# Nanobody variants against a Geoglobus DUF371 domain-containing protein

Target sequence: MMSGTVTDEIHAKGHENITARHRTTLEVTKDAEITPRGDCIVGVRADKSVKDLNEEIKRRIREGAELKISLILPDYGKKITFHAAGSEKLELTHPTDVVIRKSDYTCPRTLGIHSEIASADIDREFADLLRDRKTTVILRIEV

Starting nanobody (both chains numbered sequentially): EVQLVESGGGLVQAGGSLRLSCVASGITVSKHIMAWYRQPPGNERDWVATIIGDVKYYADSVKGRFTVSRDNAKNTLYLQMNSLEPEDTATYYCWDLDTDIWGQGTLVTVSS

Predicted structure:
């Protein structure tokens, strides 16, 4: 029997090629280098992927729990908070990537579906701060 | 009810030191992302420092002079300010990033 909110965090960095212009997805990756074509990516050099998340969180997500997701820039004291849905179809097995989708499409990278936002919805001032390799980017997940 | 109360501000000469306190109720400070901001007279609020767990982040203008910390037993966030400069004059606020609650602020005036 589980009660109370469970939290996990993914710690990543900015990158000069982050554009945050994808209309339906938002992504954080362990990959160190990206090109501007990766327009869903909002963080690189992540310390975790969907595979690495806390097992209790993964269990709740697979049970269809609502995810409260925060994208946090501690170097600037800024955050964006939004929601997505879990699903029993989510594998949470990909070794490098975390993807959050507005649609209900699932794949091994998918953390959540029916997201309130995608990368293009991020405030442009916030998105500009992501274009620095020194910027710390934290993806916090609460279920 | 979440409440943050800052104290420790005052008038200090350039080169001096002050320690600000932010006493929290309704939250556990160690479990939240906490930050200090300051608002110079007639200007917008500027970020000063953030603490997440044991990791600390600082604005470039205060690095090496200011230290953020907390005392979990007292549920209190601190800002140690050393080598104060007139440009540090501002109202200082603590902020709980997780609840988006601000304190009322404490005024620091640094005279030359």
């Amino acid at each position: 029997m589980m009660s109370g909110t469970v939290t996990d965090e993914i710690h990543a960095k900015g990158h000069e090629n982050i554009t945050a212009r994808h209309r339906t997805t938002l992504e954080v990756t362990k990959d160190a280098e990206i090109t501007p074509r990766g327009d869903c990516i909002v963080g690189v050099r992540a310390d975790k992927s969907v595979k690495d998340l806390n097992e209790e969180i993964k269990r709740r997500i697979r049970e269809g729990a609502e995810l409260k997701i925060s994208l946090i820039l501690p170097d600037y004291g800024k955050k964006i908070t939004f929601h997505a849905a879990g699903s029993e179809k989510l594998e949470l097995t990909h070794p490098t990537d975390v993807v959050i989708r507005k649609s209900d499409y699932t794949c091994p990278r998918t953390l959540g579906i029916h997201s309130e936002i995608a990368s293009a919805d991020i405030d442009r001032e916030f998105a500009d701060l992501l274009r620095d390799r020194k910027t710390t980017v934290i993806l916090r997940i609460e279920v | 009810e979440v409440q943050l109360v800052e104290s420790g501000g005052g008038l200090v000469q350039a080169g001096g030191s002050l320690r600000l306190s932010c006493v929290a109720s309704g939250i556990t400070v160690s479990k939240h992302i906490m930050a200090w901001y300051r608002q110079p007279p007639g200007n917008e609020r500027d970020w000063v420092a953030t603490i997440i767990g044991d990791v600390k982040y600082y604005a470039d203008s205060v690095k090496g002079r200011f230290t953020v910390s907390r005392d979990n037993a007292k549920n209190t966030l601190y800002l140690q300010m050393n080598s104060l400069e007139p440009e540090d004059t501002a109202t200082y606020y603590c902020w709980d990033l997780d609840t988006d609650i601000w304190g009322q602020g404490t005024l620091v005036t640094v005279s030359s």

All structures and binding changes described here are computed predictions, not measurements.

## I52W and L97I

Together, I52W and L97I are predicted to be deleterious. In the starting reference, I52 in CDR2 rests against target P74, while L97 in CDR3 contacts target I72 and K79. The variant cannot be placed reliably, so neither tryptophan's bulk nor isoleucine's branching can be singled out.

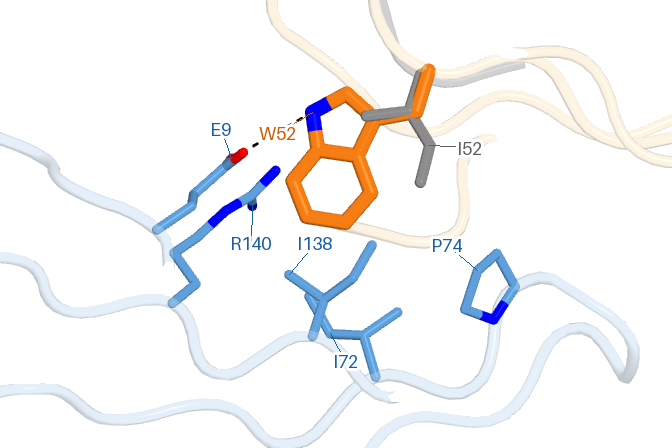
I52W near target P74 and I138, with the old side chain gray, the new one orange and target residues blue. Only one of the repeated predictions is pictured each time, with dashes for its possible hydrogen bonds; the text counts only contacts that most of the models share.

## I52V and D98S

The variant with I52V and D98S is expected to be a stronger binder. The shorter V52 meets target I138 instead of P74. In CDR3, S98 gives up aspartate's salt bridge to target R140 and only grazes that residue and K79. Either edit could account for the gain, and both enter the reference.

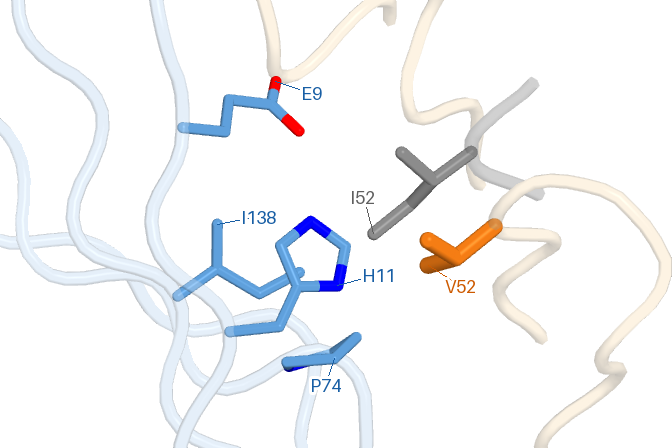
I52V with target E9, H11, P74 and I138.

## S98D and D100I

Combining S98D with D100I is predicted to be highly damaging. The pair restores aspartate at 98 but removes the CDR3 carboxylate lying at the margin of target K79. Losing that charge complementarity may matter, although no dependable binding mode emerges to support the idea.

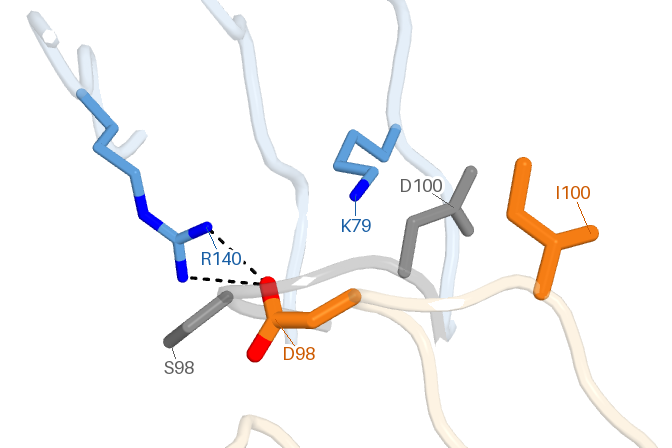
S98D and D100I with target K79 and R140.

## Y57M and D100Q

Y57M with D100Q is expected to give a much weaker binder. The reference's Y57, in CDR2, lies against target P74, D75 and T136. Methionine removes its flat ring, and glutamine removes the charge near target K79. The variant's position on the target is uncertain.

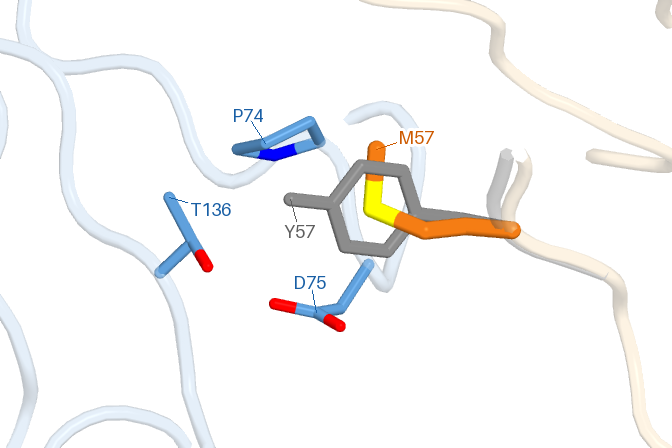
Y57M with target P74, D75 and T136, overlaid on the reference pose.

## T50V and V52S

A strongly deleterious effect is predicted for T50V with V52S, and no reliable complex is obtained. T50 in CDR2 donates a hydrogen bond to the backbone of target P74, which valine's side chain cannot do. Serine at 52 also offers less nonpolar surface to target I138.

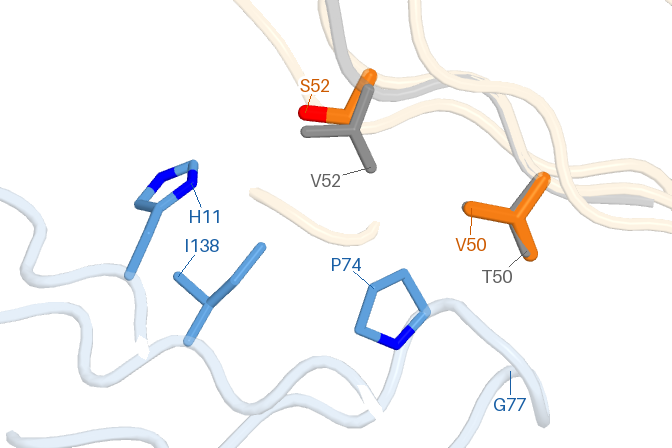
T50V and V52S near target P74 and I138, overlaid on the reference pose.

## V52Y and S98R

V52Y and S98R are jointly predicted to be very damaging. Tyrosine may crowd the valine's site at target I138, and arginine may be repelled by target K79 and R140. Both explanations are tentative because the variant has no well-defined placement.

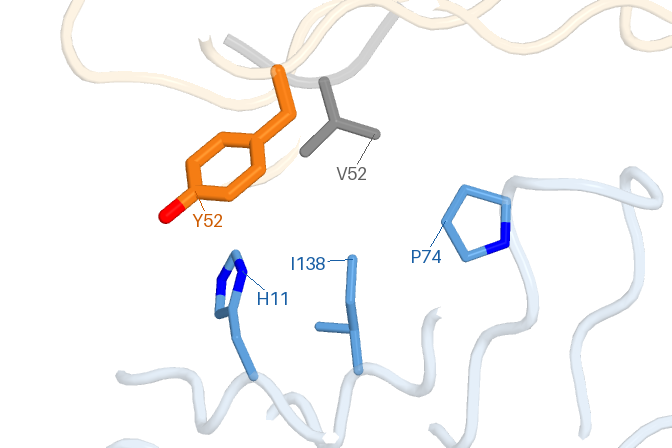
V52Y with target H11, P74 and I138.

## I33Y

I33Y alone is expected to weaken binding greatly. I33 in CDR1 only brushes target E9 and I72 in the reference, yet tyrosine leaves the complex poorly defined. A lightly contacting position may still lack room for a large ring.

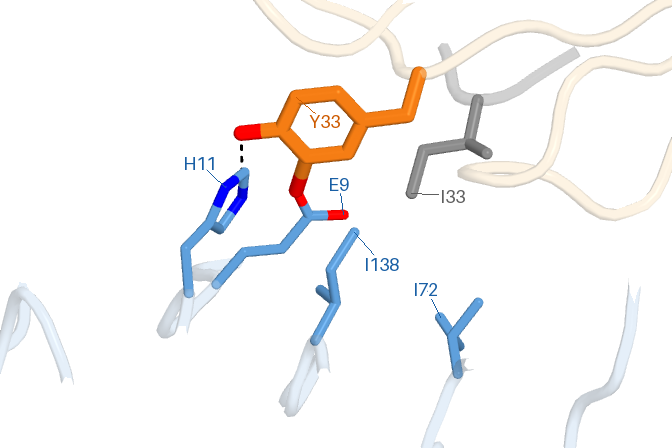
I33Y with target E9, H11, I72 and I138.

## L97M and T99Q

The CDR3 edits L97M and T99Q are predicted to be highly advantageous. M97 keeps leucine's backbone hydrogen bond to target K79 and adds contact with target G77, perhaps because an unbranched chain fits more easily. Q99 just reaches target R140 and E142, whereas threonine has no consistent partner, and binder S98 settles against R140. The edits cannot be credited separately, and both join the reference.

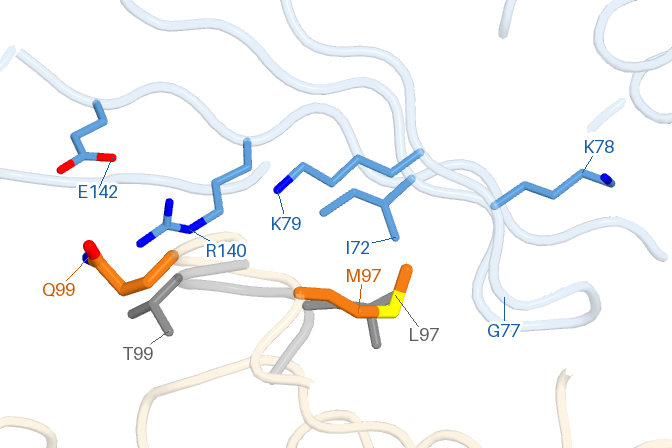
L97M and T99Q with target G77, K79, R140 and E142.

## Y57M and S98G

Pairing Y57M with S98G is predicted to be severely deleterious. In the reference, Y57 covers target P74 and D75, and S98 lies against target R140 with a backbone hydrogen bond to it. Losing the ring or loosening CDR3 with glycine could explain why the variant finds no clear binding mode.

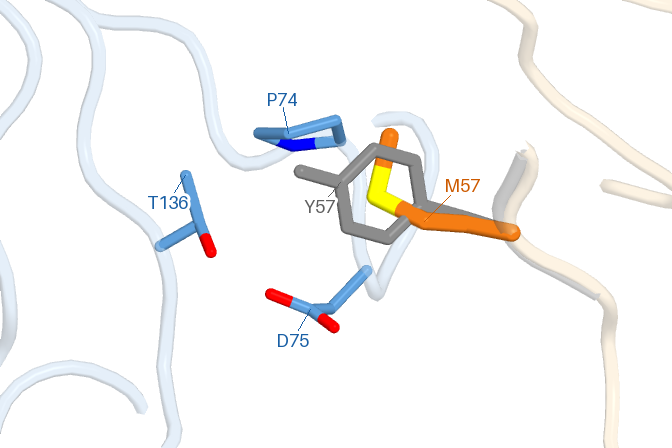
Y57M beside target P74, D75 and T136, overlaid on the reference pose.

## M97N and D100E

A far weaker binder is expected from M97N with D100E. Asparagine puts a short polar group where methionine meets target G77, while glutamate keeps the charge near target K79 but lengthens the side chain. Lost nonpolar contact is a plausible cause, though the variant's placement is unresolved.

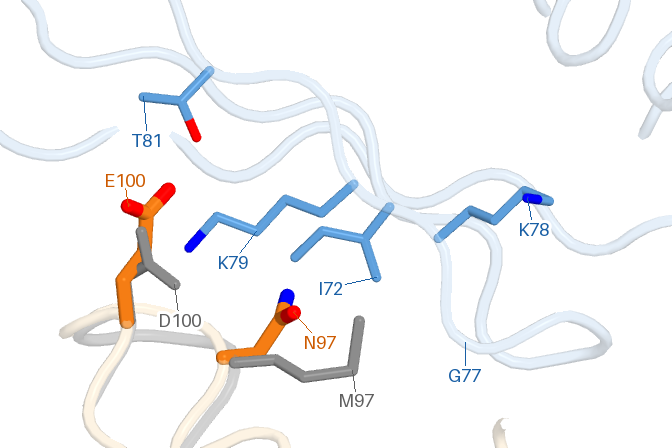
M97N and D100E near target I72, G77 and K79, overlaid on the reference pose.

## Y57F and S98F

Y57F with S98F is predicted to be strongly damaging. F57 retains contact with target P74 and D75 and adds T136. F98 still touches target R140 but lacks serine's backbone hydrogen bond to it. Bulk at 98 may displace the loop, although the missing tyrosine hydroxyl could also contribute.

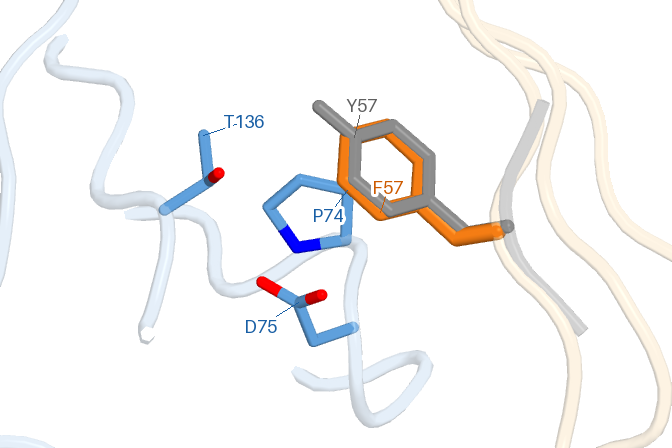
Y57F with target P74, D75 and T136.

## W95T

W95T is predicted to be beneficial. The CDR3 tryptophan only skims target G77 and K79, and threonine makes no persistent contact, so the gain appears indirect.

Binder S98 trades its contacts with target R140 for a backbone hydrogen bond to target K68 and a hydrogen bond to target E142. The backbone of binder K31 now bonds to R140, while binder I33 leaves target I72. Removing the bulky ring may let the loops reseat. The reference now includes W95T.

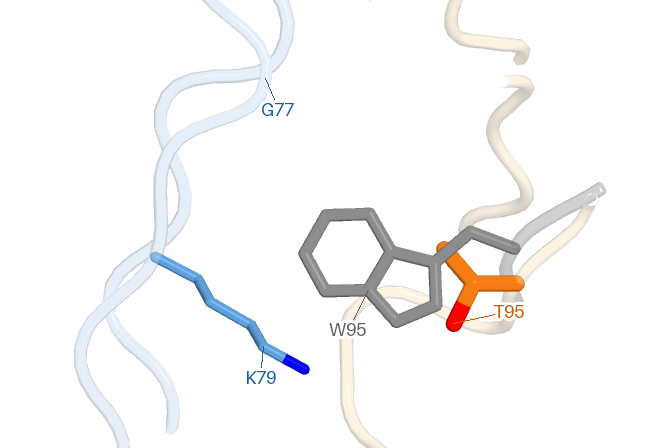
W95T with target G77 and K79.

## V52I

Reverting with V52I is expected to give a much weaker binder. Both side chains contact target P74 and I138, but the hydrogen bonds from binder K31 to target R140 and from binder S98 to target K68 and E142 disappear. S98 returns to R140. One extra carbon apparently shifts the wider interface.

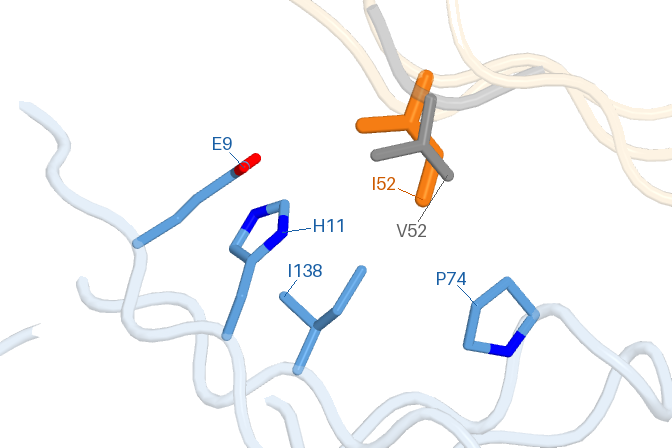
V52I with target E9, H11, P74 and I138.

## I33F and S98A

The prediction for I33F with S98A is strongly deleterious. F33 keeps isoleucine's contact with target I138 and adds E9 and I72. A98, lacking a hydroxyl, loses the bonds to target E142 and K68, instead touching R140 and bonding to K79 through its backbone. Binder K31 and Q99 lose their backbone bonds to target R140 and K79, respectively. The ring's added contacts do not appear to offset this rearrangement.

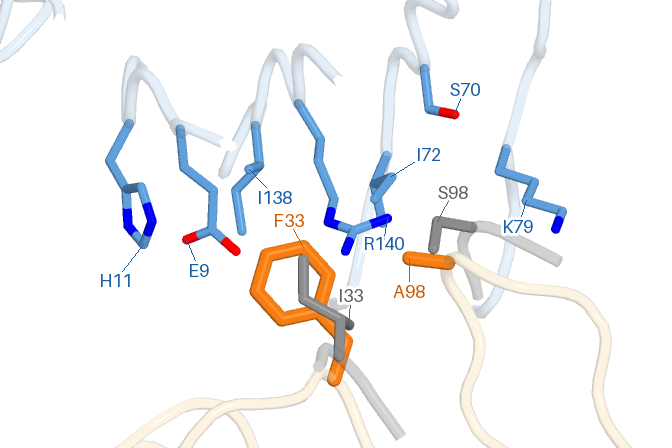
I33F and S98A with target E9, I72, K79, I138 and R140.

## H32W and Y57V

H32W and Y57V together are predicted to be very damaging. H32 in CDR1 hydrogen-bonds to target R140, whereas tryptophan finds no stable partner. The small V57 hardly reaches target P74 and D75. The hydrogen bonds of binder K31 and S98 are also lost, despite new contacts such as binder M97 with target K78.

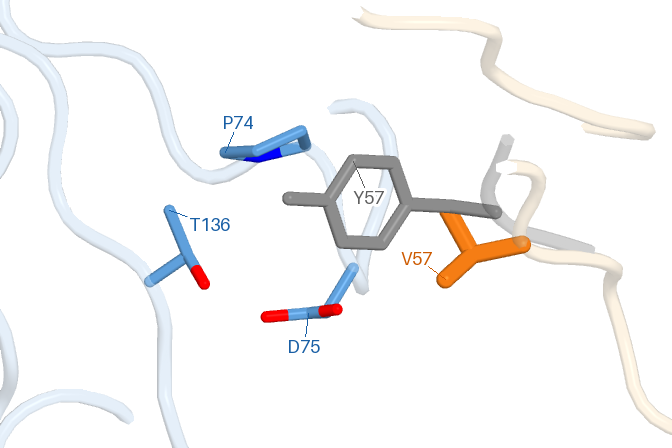
Y57V with target P74, D75 and T136.

## T50P

T50P is expected to yield a weaker binder. Proline stays against target P74 but cannot donate a hydrogen bond to its backbone, which probably contributes to the loss. Binder Y37 loses its packing against target G77, and binder Q99 its bond to target K79. New hydrogen bonds from binder W47 to target Y76 and binder S98 to target R140 seem not to compensate.

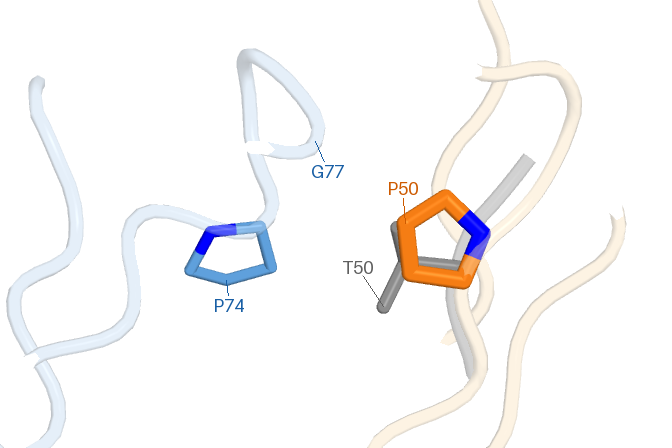
T50P with target P74 and G77.

## I33L and T50E

I33L combined with T50E is predicted to be highly deleterious. Leucine reshapes the side chain touching target I138. Glutamate replaces the hydrogen-bond donor at target P74 with a negative charge near target D75. Repulsion is possible, but the modelled complex is too uncertain to assign a cause.

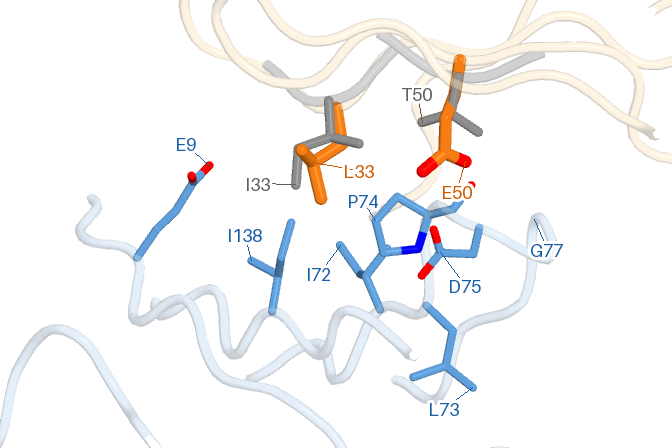
I33L and T50E near target P74, D75 and I138, overlaid on the reference pose.

## Final design and interface preferences

The best design carries I52V, W95T, L97M, D98S and T99Q. Its interface is confidently modelled, and it is expected to bind much more strongly than the starting nanobody.

Final sequence: EVQLVESGGGLVQAGGSLRLSCVASGITVSKHIMAWYRQPPGNERDWVATIVGDVKYYADSVKGRFTVSRDNAKNTLYLQMNSLEPEDTATYYCTDMSQDIWGQGTLVTVSS

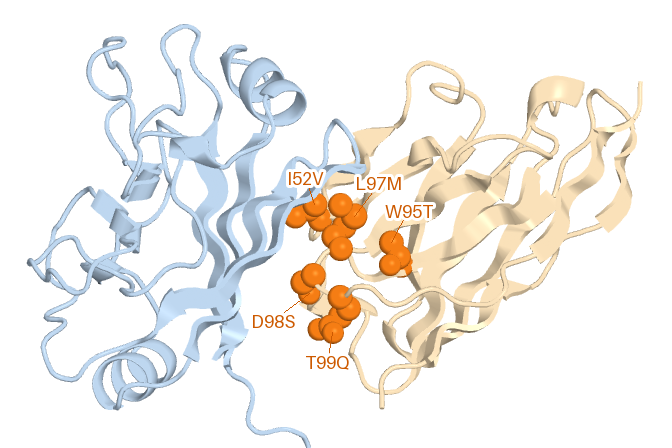
The final complex, with the target pale blue, the binder pale orange and side chains that differ from the start as orange spheres.

The predictions favor covering the target's P74–G77 segment with aromatic residues: framework Y37 and W47, neither of which is varied, and Y57. A small hydrogen-bond donor at binder position 50 suits the backbone of target P74. Compact aliphatic side chains, I33 and V52, suit target I138.

In CDR3, the favored combination is a small T95, a flexible nonpolar M97 against target I72 and G77, and a small polar S98 bonding to target K68 and E142. The backbones of binder M97 and Q99 engage target K79, while binder K31 and H32 hold target R140 through hydrogen bonds.

Single edits argue against tyrosine at 33, proline at 50, isoleucine at 52 and tryptophan at 95. Replacing binder H32, Y57, S98 or D100 is also disfavored, though only paired edits support this. Overall, the predictions reward close fit and preserved hydrogen bonds over added bulk.